# A nanobody against a bacterial MmcQ/YjbR family protein

The target was a bacterial DNA-binding protein of the MmcQ/YjbR family, possibly a single domain of it: MNINDLKNYCLNKKGVYIDFPFDDRTITFKIGSKMFALSDIKTGEEKNLKVNLKCNPELAMDLRNIYEGVIPGWHMNKKHWNSVFLNSDIPINEIFKMIDHSYELVFKSLKKSEKAKIEV

The starting binder was this nanobody: QVQLQESGGGLVQPGGSLRLSCAASGTITNDTFLGWYRQAPGKERELVASIGSGDVTNYAESVEGRFTISRDNVKNTLYLQMNSLKPEDTAMYYCRDIWRMSWGQGTQVTVSS

In silico complex, binder last:
């Protein structure tokens, strides 16, 4: 799984847009005013490509126990965020579920006005 | 909503075998992520085995080679085959739908001479 695969999957979700709030190599995927995915992109280092994703705290602990490629969120609140390595011991379908879960958590936390703009 | 119900626990001698079952009220598919957890008296609940997408399995080091997780998607049932049981395996065993974060009620496994 490469950076374009990550972009395509995230951008297919309703209301998702890209932002570079820190520098030109830190990509964020946002809905409304909040991010649900963050990746620090380095050209040519696909084996170390990871995405930070929001996660229910109990589920986050389970996923870290099950997968070597899931660790506490780097530079993020470690209770609520995981770093997920895209080219690791994690099946791709499970990575998609982790992205979906992060999207759903962040969507639920949006203001009613923001939710309404995303819901068709 | 998934309701989970374990069965097959009991009293067994060291070296014996048991097969645990977990019946799910909802649909189990190849993408459903299921696990067996256990909690011994005075200990924290721990993951024993999991089965995820594409039937990828993971086992706790303490049970690897002795326990086998499997599922039957037609019967909506998760299984744990436990062989070469040890007194250290004595615990309440729980089935979990990991992504739905649903728990079963538990079934007691007691291994004693």
């Amino acid at each position: 799984m490469n950076i374009n695969d990550l972009k395509n999957y995230c951008l297919n979700k309703k209301g998702v847009y890209i932002d570079f709030p820190f520098d030109d190599r830190t990509i964020t995927f946002k809905i409304g005013s909040k991010m649900f995915a963050l990746s620090d992109i380095k050209t040519g280092e696909e084996k170390n490509l990871k995405v930070n994703l929001k996660c229910n705290p109990e589920l986050a602990m389970d996923l870290r126990n099950i997968y070597e490629g899931v660790i506490p969120g780097w530079h993020m609140n470690k209770k609520h965020w995981n770093s997920v390595f895209l080219n690791s011991d994690i099946p791709i379908n499970e990575i998609f579920k982790m992205i979906d879960h992060s999207y759903e958590l962040v969507f639920k936390s949006l203001k009613k006005s923001e939710k309404a703009k995303i819901e068709v | 909503q998934v309701q989970l119900q374990e069965s097959g626990g009991g009293l067994v001698q060291p070296g014996g075998s048991l097969r645990l079952s977990c019946a799910a009220s909802g649909t189990i598919t190849n993408d459903t992520f299921l696990g067996w957890y256990r909690q011994a008296p005075g200990k924290e609940r721990e993951l024993v085995a999991s089965i995820g997408s594409g039937d990828v399995t993971n086992y706790a080091e303490s049970v690897e080679g002795r326990f086998t997780i499997s599922r039957d998607n037609v019967k909506n049932t998760l299984y744990l085959q436990m062989n070469s049981l040890k007194p250290e395996d004595t615990a309440m065993y729980y089935c979990r739908d990991i992504w739905r974060m649903s728990w079963g009620q538990g079934t007691q496994v007691t291994v004693s001479s």

The site was mostly helical. Target residues Leu59, Leu63, Ile66 and Met98 offered hydrophobic surface, bordered by acidic Glu58, Asp62 and Glu94 and by Lys97 and His101. The nanobody met it with all three CDR loops and part of its framework. Numbering here runs sequentially along each chain, not by an antibody scheme.

All structures and binding changes below were computed, not measured, and reflect how a structure prediction model rated each mutant's interface.

## CDR3 and its neighbouring loops

The first mutant put glutamate in place of the binder's Trp99 and threonine in place of Met101, and scored far below the starting design. Trp99 had lain against the target's Leu59, Leu63, Glu94, Lys97, Met98 and His101, hydrogen bonding to Glu94, while Met101 touched Asn56 and Leu59. The model could not place the mutant reliably, perhaps because an acid suited that greasy patch poorly.

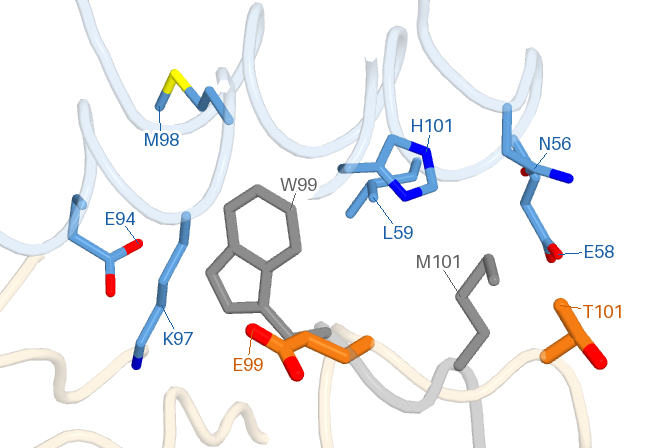
Glutamate at 99 and threonine at 101, laid onto the earlier pose near target Leu59, Glu94 and Met98, with old side chains gray, new ones orange and target residues blue. Only one of the repeated predictions is pictured each time, with dashes for its possible hydrogen bonds; some don't hold up in repeat predictions, and the text doesn't count them.

With tryptophan in place of the binder's Phe33 and glycine in place of Ser53, predicted binding fell sharply. Phe33 had rested on the target's Ile66, Tyr67 and Glu94, and Ser53 had hydrogen bonded to Asn93. No dependable complex emerged to show which edit mattered.

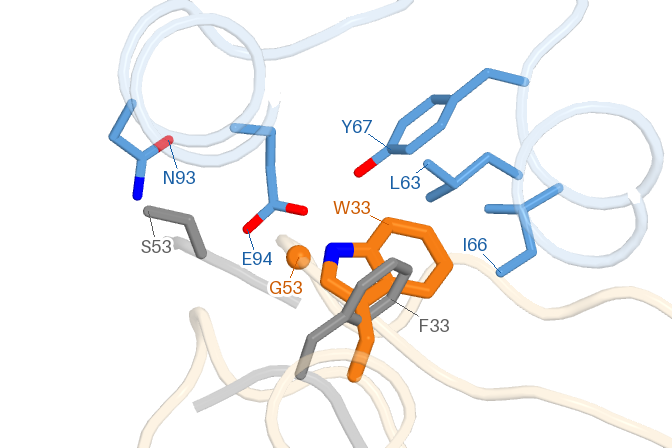
Tryptophan at 33 and glycine at 53, with target Ile66, Tyr67, Asn93 and Glu94.

Histidine in place of the binder's Met101, on its own, was predicted to be very harmful. The binding mode became uncertain. A rigid, polar ring was probably a poor substitute for flexible methionine against the target's Leu59.

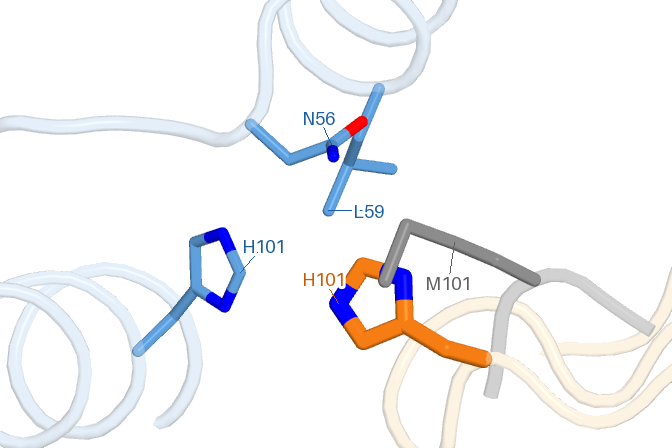
Histidine at binder position 101, with target Asn56, Leu59 and His101.

Another mutant combined glycine in place of the binder's Ser50, isoleucine in place of Val56 and tyrosine in place of Trp99. It was far less likely to bind, by the model, which found no convincing arrangement. Ser50 and Val56 had only grazed the target's Ile66 and Pro91, respectively, making the loss of tryptophan the likelier, though unproven, cause.

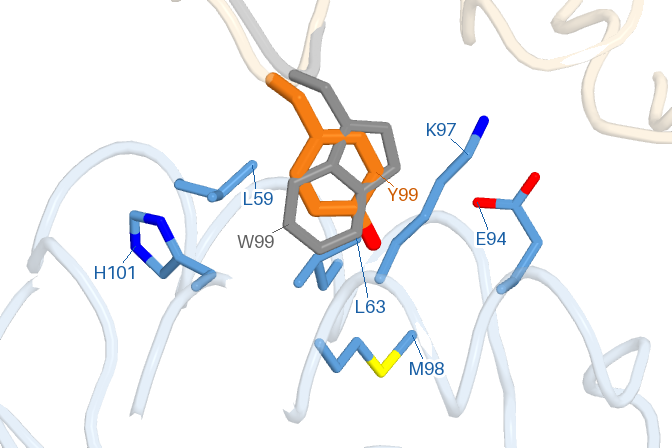
Tyrosine at 99, with target Leu59, Leu63, Glu94 and Met98.

Serine in place of the binder's Thr32, with leucine in place of Trp99, also scored far below the start. Thr32 had merely brushed the target's Lys97. The pose was unresolved, and leucine, though hydrophobic, may have lacked the breadth to cover tryptophan's patch.

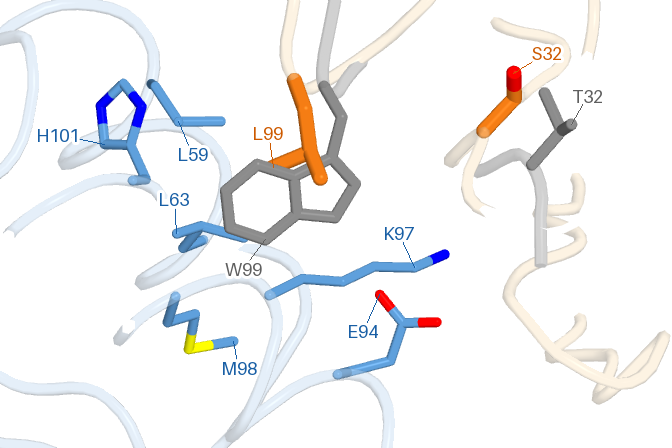
Leucine at 99 and serine at 32, with target Leu59, Leu63, Lys97 and Met98.

## The acidic edge and CDR2

Tryptophan in place of the binder's Ser50 and threonine in place of Arg96 were together predicted to diminish binding greatly. Arg96 had formed salt bridges with the target's Glu58 and Asp62, which threonine cannot do, and tryptophan added bulk near Ile66. Either might explain why the model settled on no trustworthy pose.

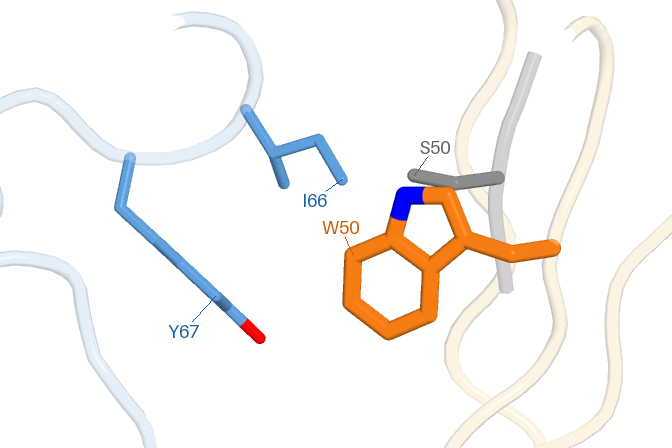
Tryptophan at 50, with target Ile66 and Tyr67.

Aspartate in place of the binder's Ser53, tyrosine in place of Asn58 and phenylalanine in place of Trp99 were jointly predicted to be harmless, though no gain. Phe99 still covered the target's Leu59, Leu63, Lys97 and Met98, but lost Glu94 and His101, and the binder's Arg96 lost its salt bridges. Possibly in compensation, Asp53 kept the bond to target Asn93 and added Pro91 and Glu94, while Tyr58 traded a backbone hydrogen bond for packing on target Asn65 and Ile66. The starting design remained the current lead.

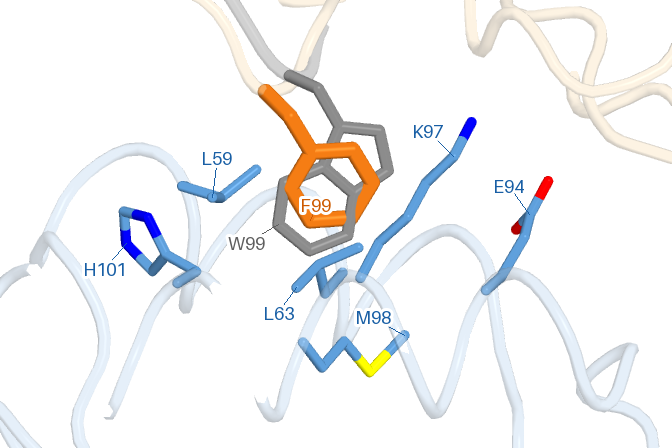
Phenylalanine at 99, with target Leu59, Leu63, Lys97 and Met98.

Proline in place of the binder's Ser53, paired with lysine in place of Arg96, was predicted to boost binding. Pro53 gave up the bond to target Asn93 and leaned on Glu94. Lys96 preserved the salt bridges to target Glu58 and Asp62, and the binder's Met101 and Trp103 now reached Glu58 too. Lysine's slimmer tip may have let them closer, though neither edit was tested alone. This mutant became the current lead.

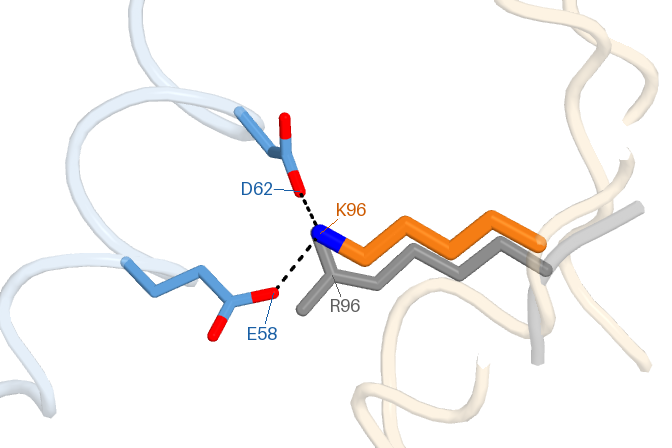
Lysine at 96, with target Glu58 and Asp62.

## Around the target's Ile66

Arginine in place of the binder's Ser50 and leucine in place of Ile98 scored below the current lead. Arg50 kept contact with target Ile66 and hydrogen bonded to Asn65, and Leu98 sat more firmly on Leu59 and Asp62. However, the binder's Phe33 left target Tyr67 and Glu94, and its Asn58 lost the bond to Ile66's backbone. The new contacts seemingly came at their neighbours' expense.

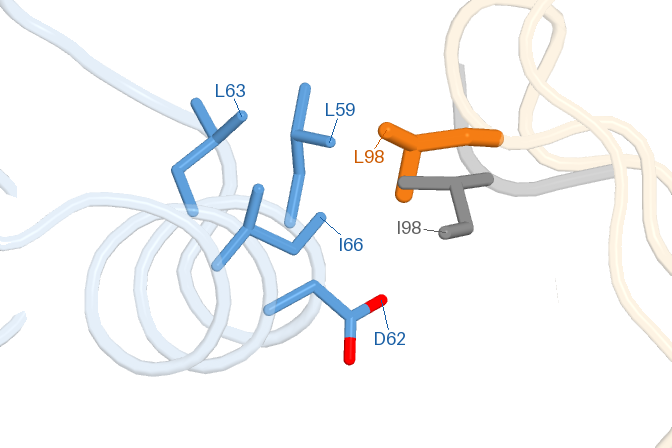
Leucine at 98, with target Leu59, Asp62, Leu63 and Ile66.

A mutant with tyrosine in place of the binder's Asp31, tryptophan in place of Phe33 and leucine in place of Ser50 scored level with the current lead and was not kept. Trp33 packed on target Ile66 and Tyr67 and hydrogen bonded to the latter. Against that, position 31 lost its backbone bond to target Lys97, Leu50 only skimmed Asn65 and Ile66, and the binder's Asn58 again lost its bond.

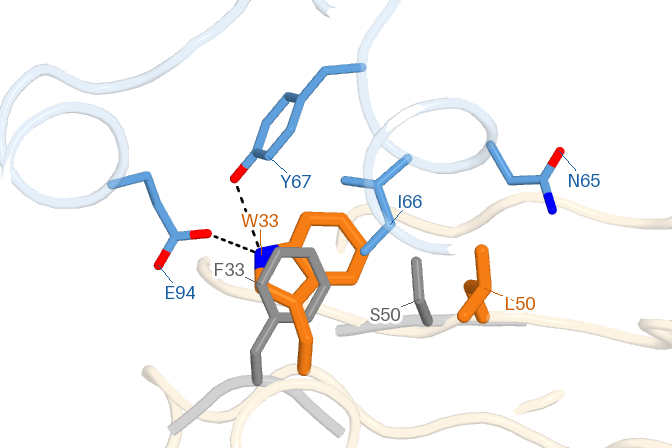
Tryptophan at 33 and leucine at 50, with target Asn65, Ile66 and Tyr67.

Valine in place of the binder's Phe33 and isoleucine in place of Trp99 made binding far less likely, by the model, and no credible pose remained. Both edits swapped broad rings for small branched side chains, probably leaving the target's Ile66 and its Leu59–Met98 patch poorly covered.

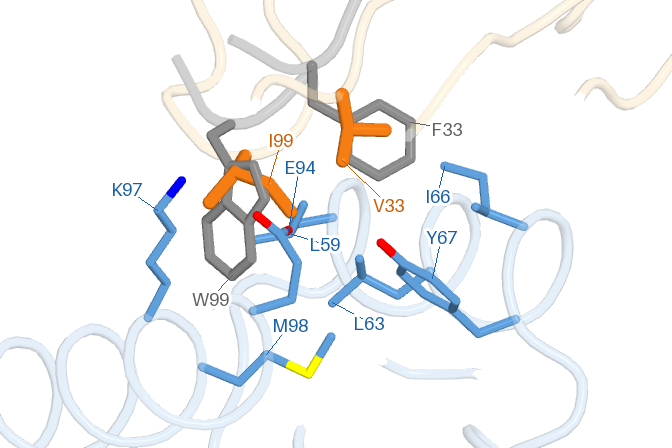
Isoleucine at 99 and valine at 33, with target Leu59, Leu63, Ile66 and Met98.

Tryptophan in place of the binder's Phe33, lysine in place of Asn58 and leucine in place of Met101 were predicted to be helpful as a set. Trp33 kept the packing on target Ile66 and Tyr67 and hydrogen bonded to Tyr67 and Glu94. Lys58 retained the bond to Ile66's backbone, and Leu101 added target Leu59 to methionine's contacts with Asn56 and Glu58. The credit could not be divided, and all three edits entered the current lead.

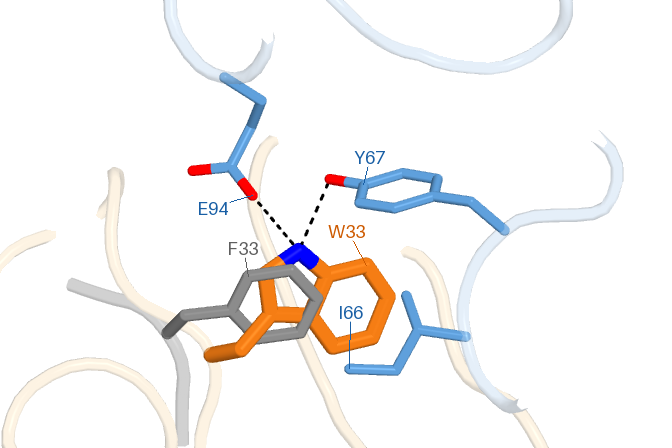
Tryptophan at 33, with target Ile66, Tyr67 and Glu94.

## The Leu59 patch and CDR1

With tyrosine in place of the binder's Pro53 and phenylalanine in place of Leu101, the mutant scored far below the current lead. Tyr53, like the proline, made little contact. Phe101 kept target Asn56 and Leu59 but exchanged Glu58 for His101, and the binder's Ile98 came away from target Asp62 and Ile66. The ring may have displaced CDR3, though these shifts hardly explained so large a drop.

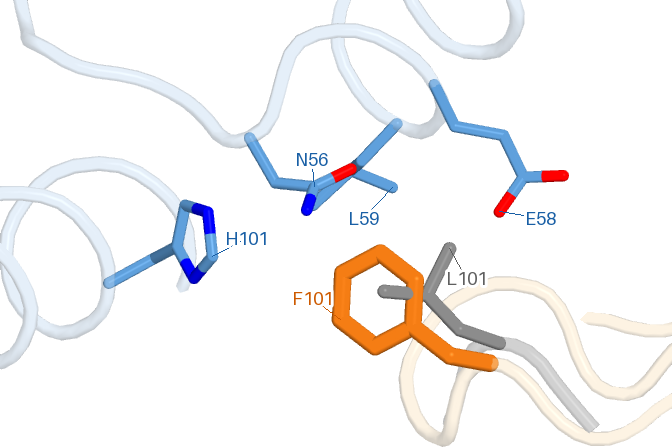
Phenylalanine at binder position 101, with target Asn56, Glu58, Leu59 and His101.

Glutamate in place of the binder's Lys96 and aspartate in place of Trp99 were predicted to be severely harmful. No reliable pose was found. The first edit would turn salt bridges with target Glu58 and Asp62 into repulsion, and the second would push an acid against Leu59, Leu63 and Met98.

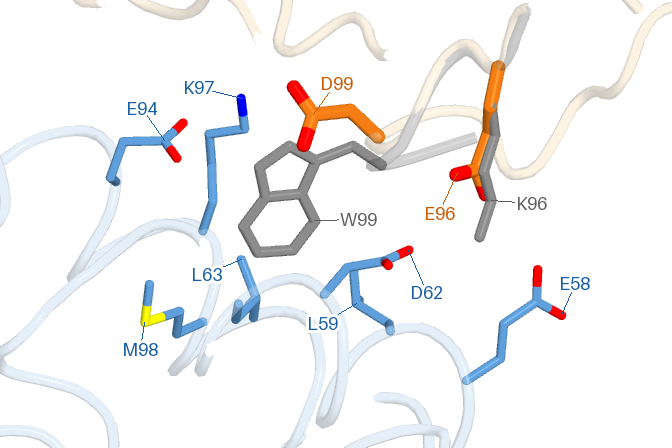
Aspartate at 99 and glutamate at 96, laid onto the earlier pose near target Glu58, Leu59, Asp62 and Met98.

Histidine in place of the binder's Ile98, with valine in place of Trp99, cut predicted binding steeply and left the pose in doubt. Ile98 had packed on target Asp62 and Ile66, so the pair likely stripped hydrophobic cover from adjoining parts of the site.

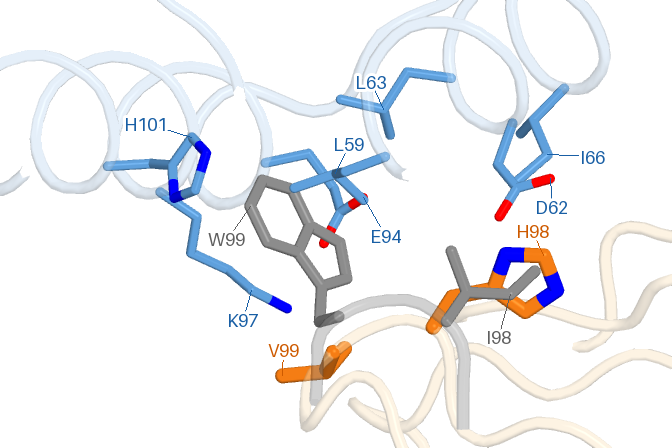
Valine at 99 and histidine at 98, with target Leu59, Asp62, Leu63 and Ile66.

Leucine in place of the binder's Trp33, a single edit, scored above the current lead and was carried forward. Leu33 gave up tryptophan's hydrogen bonds and simply packed on target Ile66 and Glu94. The binder's Leu47, Ser50 and Pro53 gained contact with target Asn65, Ile66 and Pro91, respectively. This suggested that a closer overall fit outweighed the lost bonds.

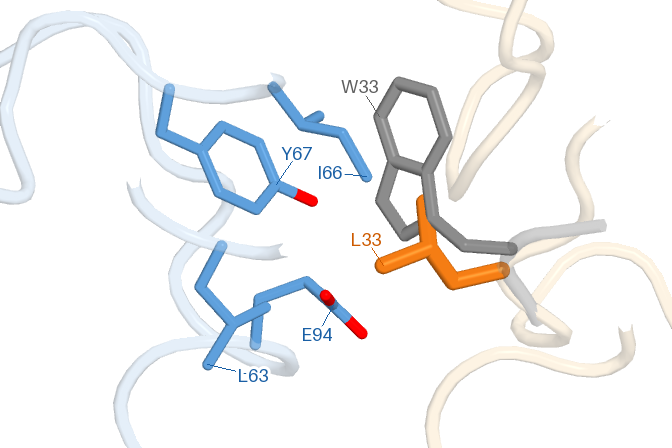
Leucine at 33, with target Ile66, Tyr67 and Glu94.

Threonine in place of the binder's Leu33 and phenylalanine in place of Leu101 were predicted to diminish binding. Thr33 hydrogen bonded to target Glu94 but abandoned Ile66, while Phe101 touched Asn56 and Leu59 and again lost Glu58. Either loss could have been responsible, and the current lead stood.

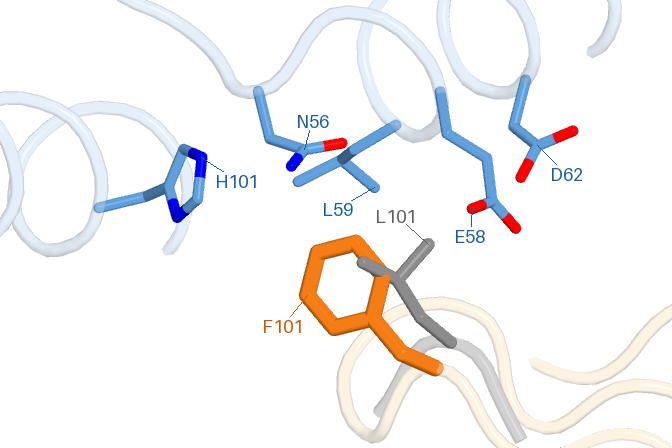
Phenylalanine at binder position 101, with target Asn56, Glu58 and Leu59.

## The whole interface

The best design carried Leu33, Pro53, Lys58, Lys96 and Leu101, and scored far above the start with a confidently modelled interface: QVQLQESGGGLVQPGGSLRLSCAASGTITNDTLLGWYRQAPGKERELVASIGPGDVTKYAESVEGRFTISRDNVKNTLYLQMNSLKPEDTAMYYCKDIWRLSWGQGTQVTVSS

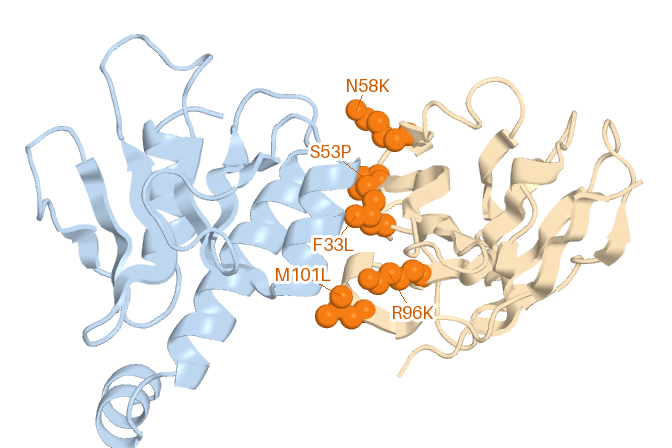
The final complex, with the target pale blue, the binder pale orange and side chains that differ from the start as orange spheres.

The predictions favored a broad aromatic side chain at binder position 99, covering the target's Leu59, Leu63 and Met98. Tryptophan also bonded to target Glu94, and only phenylalanine stood in for it without loss, although every replacement came with other edits. They favored a positive charge at binder position 96, facing target Glu58 and Asp62, with the framework's Trp103 and Tyr37 hydrogen bonding to those acids.

Around this core, the model preferred moderate hydrophobic side chains: the binder's Leu33 and Ile98 on target Ile66, and its Leu101 on target Leu59. Compact Ser50 and Pro53 completed the fit. The predictions argued against acids or non-aromatic residues at 99, removal of the charge at 96, rings at 101, and added bulk or hydrogen bonds that cost neighbouring residues their packing.